Minibinder variants against a lipocalin-like protein from Christiangramia

Target sequence: MKSQFLLLLSILLLSSCSSNSDELETQDLSIEKFPQKWSLYKMTGSIQYSETIGEDMEYQEFYIFNSDNSFLKTRTTEDDIITAEGSYILQTNDDGVAFLLEYSEESSLIGNCSGNKEEYLYLDAAKTTLLSSWWSCDGPGLFYKQVPVE

Starting binder sequence: GVEEIRATMREYFKEMERLAGDDVDALEKLLDEMVRFVKENLPDNPALLERTKERMLFFLFFARALFALNPEKKEKFEPIYHRIFAEVERLQ

Predicted starting complex, target first:
Amino acid sequence: MKSQFLLLLSILLLSSCSSNSDELETQDLSIEKFPQKWSLYKMTGSIQYSETIGEDMEYQEFYIFNSDNSFLKTRTTEDDIITAEGSYILQTNDDGVAFLLEYSEESSLIGNCSGNKEEYLYLDAAKTTLLSSWWSCDGPGLFYKQVPVE
Amino acid sequence: GVEEIRATMREYFKEMERLAGDDVDALEKLLDEMVRFVKENLPDNPALLERTKERMLFFLFFARALFALNPEKKEKFEPIYHRIFAEVERLQ
């Protein structure tokens, strides 16, 4: 691994470095630390506010997003543990932060409108909740919170 | 009724999701068709209309994010994004 980055001592070394304009990230600090685990904590149905939480939910589920842009999704039901994986891209604009997921294979875990191998998640304004976009075509509302990895 | 409108909207969102990030011109045409459909088939329920508008605006966010992966498509979609956003907000 090439660790020259380490010298960054972003330390205010004497100053001058106009060519060293390596500023510390001041926004999105909560989403720069990887791996990240996001665990489903609330589900809502297509009928207004038919929500379930915790152990009342039909299944338990989490994502793990890794620094190498890979992800893992795991769903636990009463009888099974089902896993799927793929890659993701974070896209930030003035409207918010999107996680654009591409699954490596077809899976029953994929929640989207088109039926392809992609999935689209987004952060709320506070960046404390990750949400599925599947509700936009009458899919469920799925709400995830970040939890410690292990 | 409402069920037919829901089914039609689901097919629109399905196709829009397929086009987002891929084909700017085709998505623009589909978005214009959707706006017209909503205008012509407005439900009598204002809450349902507002929920439909929320869904369309959220879709525009993801389309914008997906097209941003390609600089030329990003540039082409930006004015479309802002125009459709304004049209959706004005739906009544």
């Amino acid at each position: 691994m090439k660790s020259q980055f380490l010298l960054l001592l972003s330390i205010l070394l004497l100053s001058s470095c106009s060519s060293n304009s390596d500023e510390l990230e001041t926004q999105d600090l909560s989403i720069e630390k990887f791996p990240q685990k996001w665990s489903l904590y609330k589900m809502t149905g297509s009928i207004q506010y038919s929500e379930t939480i915790g152990e009342d939910m039909e299944y338990q589920e989490f994502y793990i997003f890794n620094s190498d842009n890979s992800f893992l999704k795991t769903r636990t039901t009463e009888d099974d543990i089902i896993t799927a994986e793929g890659s993701y891209i974070l896209q930030t604009n003035d409207d918010g932060v999107a996680f654009l997921l591409e699954y490596s294979e077809e899976s029953s875990l994929i929640g989207n409108c088109s039926g392809n191998k992609e999935e689209y998640l987004y952060l709320d304004a506070a960046k404390t909740t990750l949400l599925s976009s599947w509700w936009s075509c009458d899919g469920p509302g799925l709400f995830y919170k970040q939890v410690p990895v292990e | 009724g409402v069920e037919e409108i829901r089914a039609t909207m689901r097919e629109y969102f399905k196709e829009m999701e397929r086009l987002a990030g891929d084909d700017v011109d085709a998505l623009e045409k589909l978005l214009d068709e959707m706006v017209r459909f909503v205008k012509e088939n407005l439900p009598d329920n204002p809450a349902l209309l507002e929920r439909t508008k929320e869904r369309m605006l959220f879709f525009l966010f993801f389309a914008r994010a997906l097209f941003a992966l390609n600089p030329e498509k990003k540039e082409k979609f930006e004015p479309i994004y802002h125009r459709i956003f304004a049209e959706v907000e004005r739906l009544q």

All structures and outcomes described here were predicted by computer, and none was measured in an experiment.

1. Arginine in place of Ala65, with glutamate in place of Leu66, ranked far worse than the starting design, which remained the parent sequence. On the binder's third helix, Ala65 had rested against target Gln91, and Leu66 against target Leu100 and Tyr120. The variant could not be placed reliably, perhaps because two charged side chains fitted poorly where nonpolar ones had been.

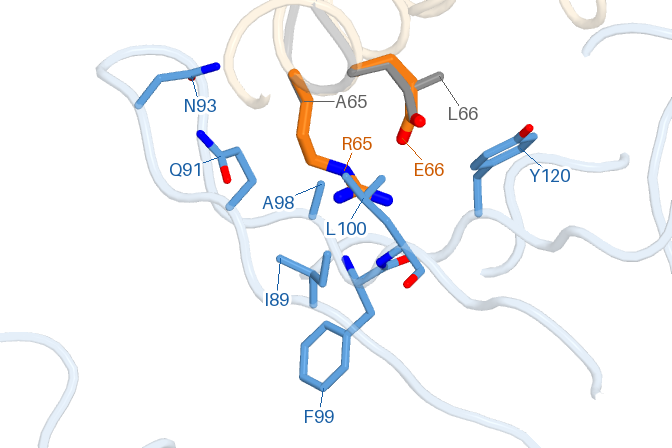
Arg65 and Glu66 overlaid on the parent's pose near target Gln91, Leu100 and Tyr120, with old side chains gray, new ones orange and target residues blue. In every panel, a dashed line is a polar contact in that particular model; the description keeps to bonds found in a majority of the models.

2. Glutamine in place of Glu54, lysine in place of Arg64 and phenylalanine in place of Tyr81 together ranked far worse. Glu54 had only grazed target Trp135, but Arg64 had formed salt bridges with target Asp94 and Asp95, and Tyr81, on helix 4, had hydrogen-bonded to that same Asp95. No dependable pose emerged. Losing both the guanidinium and the hydroxyl plausibly left this acidic loop short of partners.

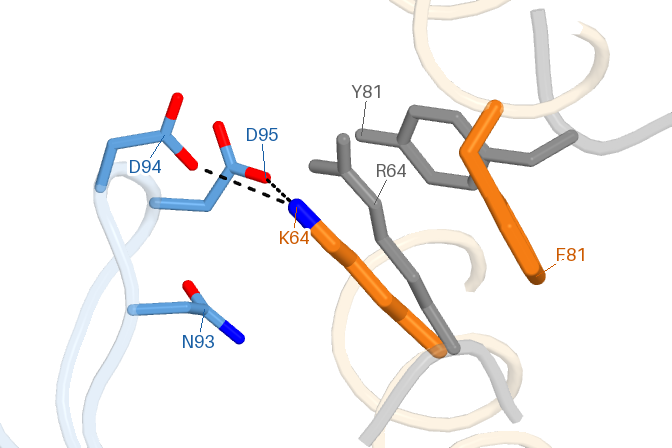
Lysine in place of Arg64 and phenylalanine in place of Tyr81, beside target Asp94 and Asp95.

3. With isoleucine in place of Phe62 and lysine in place of Ala65, the design ranked worse. Phe62 had touched target Ala98, Tyr120, Leu121, Tyr122 and Ser133, whereas isoleucine reached only Tyr120. Lys65 gained a salt bridge to target Asp95 and hydrogen bonds to target Asn93 and the Gly96 backbone. Such bonds may not repay the cost of stripping water from a lysine, though neither mutation was isolated.

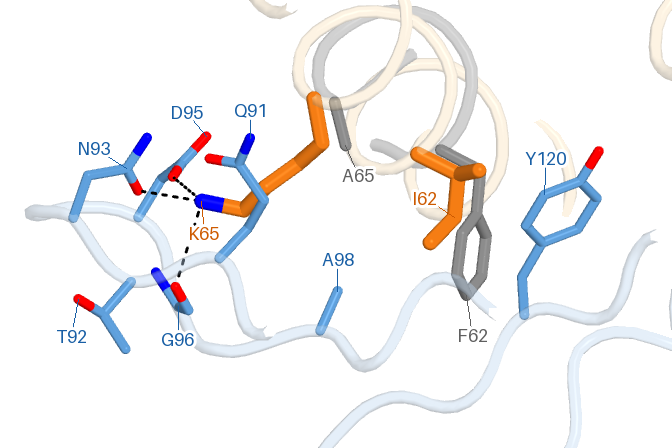
Lysine in place of Ala65 and isoleucine in place of Phe62, with target Gln91, Asn93, Asp95 and Tyr120.

4. A variant carrying lysine in place of Glu17, valine in place of Arg18 and phenylalanine in place of Arg64 ranked far worse. Glu17, on helix 1, had hydrogen-bonded to the backbone of target Cys113 and Ser114 and to the Ser114 side chain, while Arg18 had merely brushed that serine. The variant's placement was uncertain, but lysine cannot accept hydrogen bonds as a carboxylate does, and phenylalanine cannot replace the salt bridges of Arg64.

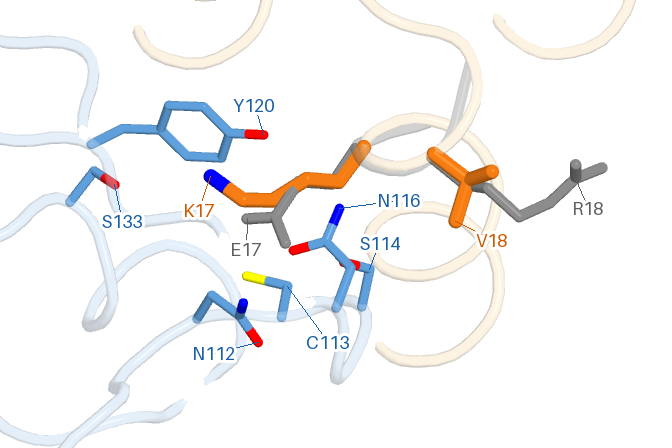
Lys17 and Val18 overlaid on the parent's pose near target Cys113, Ser114 and Tyr120.

5. Isoleucine in place of Arg55, paired with proline in place of Leu69, ranked worse. Position 55 still touched target Trp135 but lost its contact with target Ser136 and its salt bridge to target Asp138. Pro69 scarcely reached target Ile89 and Gln91, where leucine had packed, and it may also have distorted helix 3.

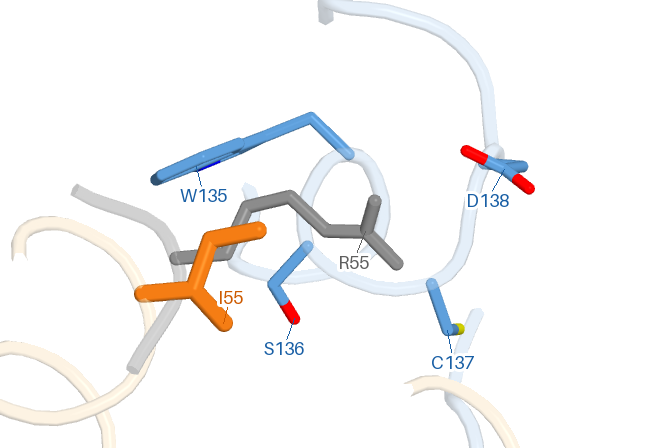
Isoleucine in place of Arg55, near target Trp135, Ser136 and Asp138.

6. Arginine in place of Phe62 and phenylalanine in place of Leu69 gave a variant that ranked far worse. Phe69 kept the leucine's partners. Arg62 retained target Tyr120 and hydrogen-bonded to target Ser133, but gave up the ring's other contacts, and the binder shifted. A charge on this largely nonpolar strand surface is one likely cause, although extra bulk at 69 could have contributed.

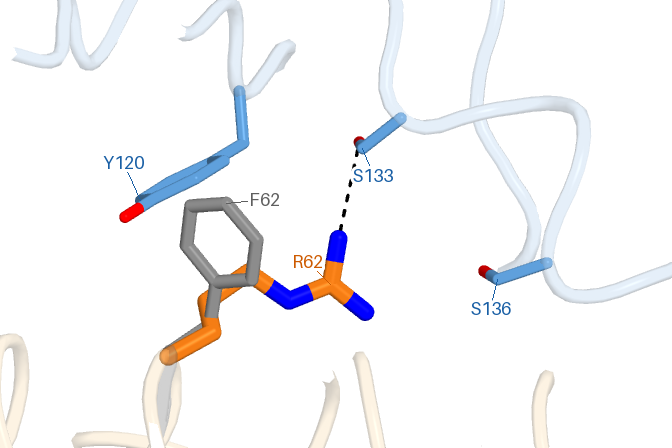
Arginine in place of Phe62 near target Tyr120 and Ser133, with the parent overlaid on the new pose.

7. Lysine in place of Phe61 ranked better, and this variant became the parent sequence. The ring had lain along target Asp95, Gly96, Val97 and Ala98, while lysine touched target Asp95 and Tyr122. A positive charge may suit the acidic loop, although no salt bridge appeared. Elsewhere, binder Phe13 gained contact with target Cys137, and binder Arg51 bonded to the backbone of target Ser46, so the benefit may have been partly indirect.

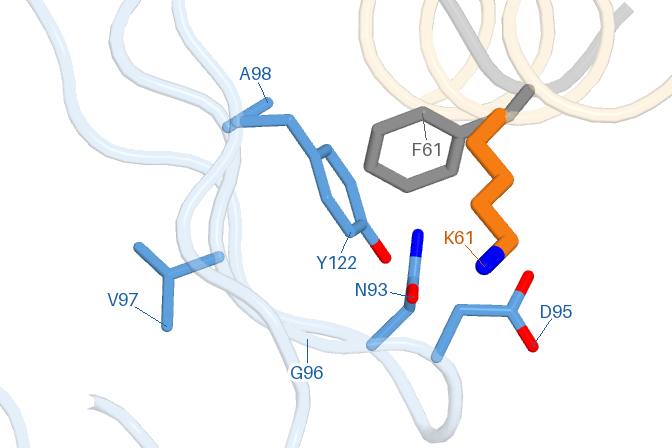
Lysine in place of Phe61, with target Asp95 through Ala98 and Tyr122.

8. Against the new parent, tyrosine in place of Lys61 plus glutamate in place of Ala65 ranked far worse. With no trustworthy pose, the new contacts are unknown. The pair removed a positive charge beside target Asp95 and added a negative one near target Gln91, so repulsion from the acidic loop or crowding at 65 are reasonable guesses.

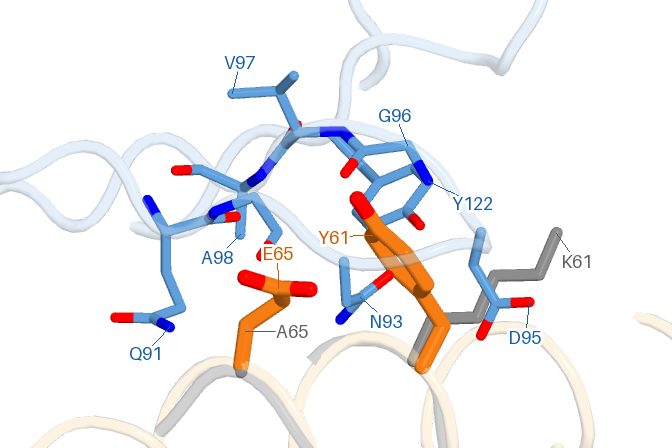
Glu65 and Tyr61 overlaid on the parent's pose near target Gln91, Asp95 and Tyr122.

9. Aspartate in place of Lys14, combined with glycine in place of Glu17, ranked far worse. Position 14 lost hold of target Cys113, and glycine made none of the glutamate's hydrogen bonds to that loop. The binder moved, and its Arg6 lost a salt bridge to target Asp138. Helix 1 had probably lost an anchor, and glycine may also have loosened the helix itself.

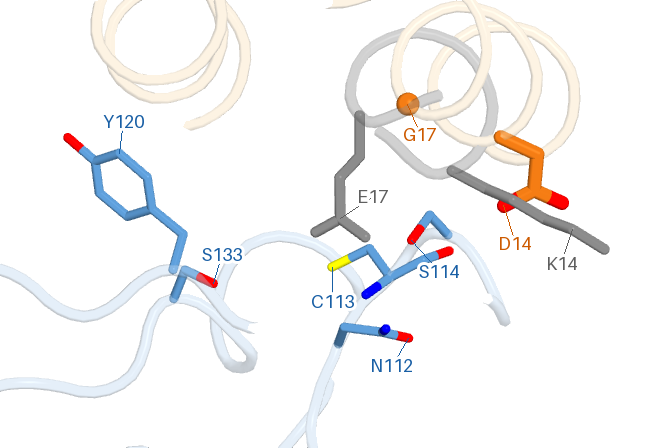
Glycine in place of Glu17 and aspartate in place of Lys14, beside target Cys113 and Ser114.

10. The variant with alanine in place of Arg55 and arginine in place of Phe62 ranked worse. Ala55 touched only target Trp135, forfeiting the salt bridge to target Asp138. Arg62 again hydrogen-bonded to target Ser133 while losing target Leu121 and Tyr122. Either the missing ion pair or the newly introduced charge could account for the decline.

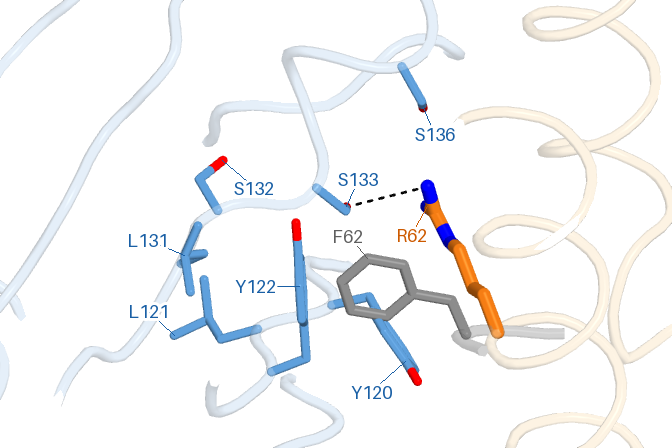
Arginine in place of Phe62, with target Tyr120, Leu121, Tyr122 and Ser133.

11. Methionine in place of Phe62 ranked about level with the parent sequence, which was kept. Methionine packed only against target Tyr120, giving up target Leu121, Tyr122 and Ser133. This single mutation suggested that the ring's wider reach was dispensable, provided a nonpolar side chain still met that tyrosine.

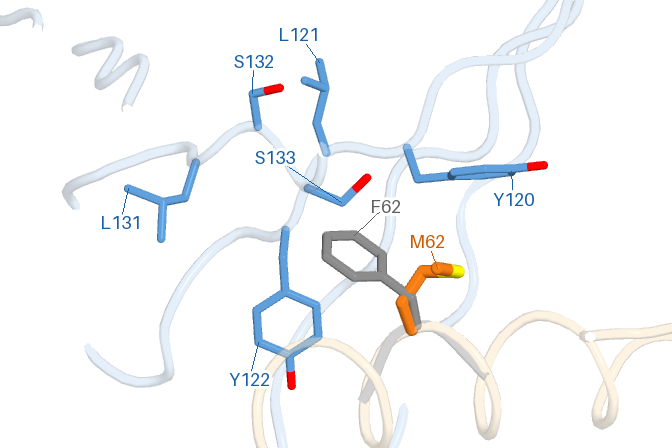
Methionine in place of Phe62, near target Tyr120, Tyr122 and Ser133.

12. Phenylalanine in place of Arg10, leucine in place of Phe13 and isoleucine in place of Arg55 ranked far worse as a set. Both arginines had formed salt bridges with target Asp138, and both bridges vanished, although Phe10 still lay against target Cys137 and Asp138. Leu13 hardly reached target Ser136 and lost target Cys137. Swapping a carboxylate's positive partners for nonpolar groups was probably costly.

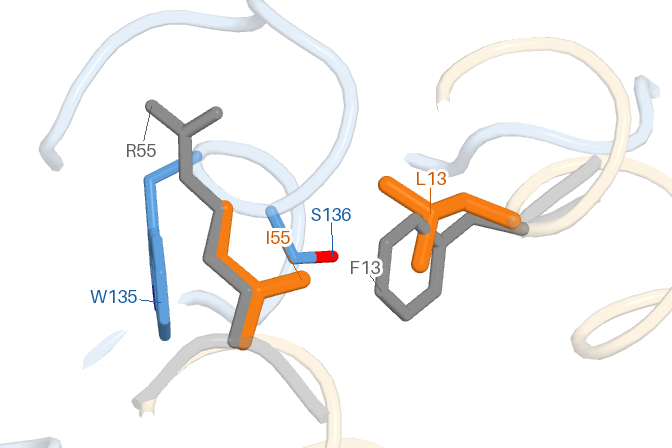
Ile55 and Leu13 near target Trp135 and Ser136, with the parent overlaid on the new pose.

13. Given leucine in place of Phe13, glycine in place of Ala65 and lysine in place of Ala68, the design ranked far worse. Leucine again failed to reproduce the ring's packing against target Ser136 and Cys137. Both alanines had sat against target Gln91. Gly65 made a backbone hydrogen bond to it instead, while Lys68 only skimmed it. Thinner packing at both sites and a more flexible helix 3 may have added up.

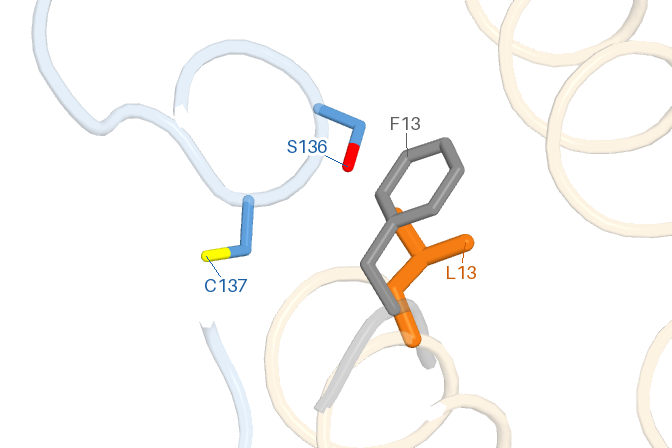
Leucine in place of Phe13, beside target Ser136 and Cys137.

14. Lysine in place of Arg55, phenylalanine in place of Lys61 and isoleucine in place of Phe62 ranked better, and all three entered the parent sequence. Lys55 preserved the salt bridge to target Asp138, and Ile62 kept contact with target Tyr120. The restored Phe61 covered target Asp95 through Ala98 and now also reached target Phe5, Asn93 and Tyr122. Since lysine had earlier outranked phenylalanine here, the ring may fit better beside a smaller residue at 62, but no mutation can be credited alone.

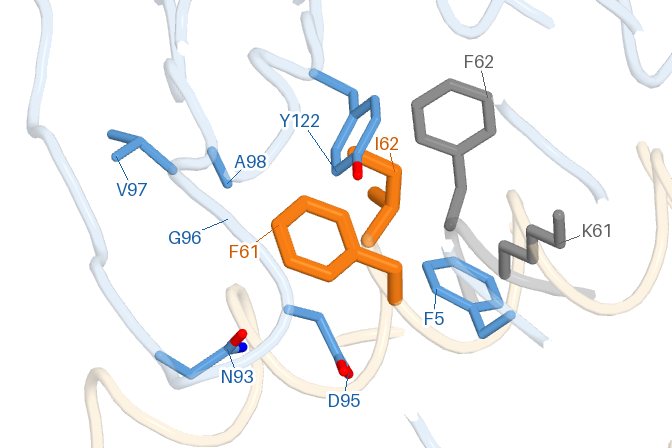
Phenylalanine in place of Lys61 and isoleucine in place of Phe62, with target Phe5, Asn93, Asp95 and Tyr122.

15. Methionine in place of Phe59, together with lysine in place of Phe85, ranked better and was carried forward. Neither phenylalanine had touched the target consistently. Met59 settled against target Ser136, and Lys85, on helix 4, came just within reach of target Asp95. Added packing, a favorable charge near the acidic loop, or both may have helped.

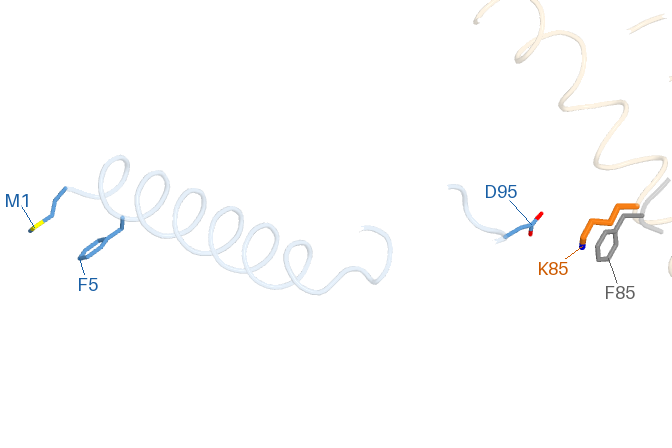
Lysine in place of Phe85, near target Met1, Phe5 and Asp95.

Variant 15 was the best overall, ranking far better than the start, and its interface was predicted with confidence. It differed from the start by Lys55, Met59, Ile62 and Lys85, position 61 having returned to phenylalanine.

Final binder sequence: GVEEIRATMREYFKEMERLAGDDVDALEKLLDEMVRFVKENLPDNPALLERTKEKMLFMLFIARALFALNPEKKEKFEPIYHRIKAEVERLQ

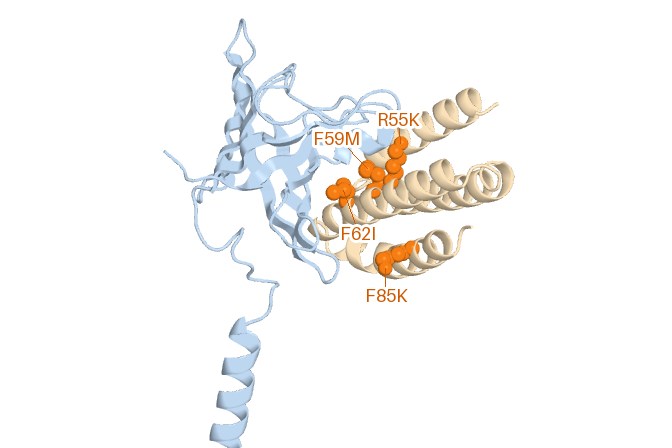
The final complex, with the target pale blue, the binder pale orange and side chains that differ from the start as orange spheres.

The predictions favor a nonpolar center on helix 3 flanked by polar anchors. In the center, binder Phe58 met target Tyr122 and Trp135, while binder Ile62, Leu66 and Leu69 covered the strand surface formed by target Tyr120, Leu100 and Ile89. Position 62 appears to need a hydrophobic side chain, though not necessarily a ring. Position 61 accepted lysine or phenylalanine, with the preference apparently depending on its neighbors.

Around that center, the predictions favor positive residues at binder positions 10 and 55 for target Asp138, Phe13 against target Ser136 and Cys137, and Glu17 for target Cys113 and Ser114. Binder Arg64 and Tyr81 served the target's Asp94 and Asp95 loop, and Met59 and Lys85 helped as a pair.

Changes to avoid include charges at binder positions 62, 65 or 66, glycine or proline in the contacting helices, and removal of the polar anchors. These warnings all rest on combined mutations, so each residue's share of the penalty remains uncertain.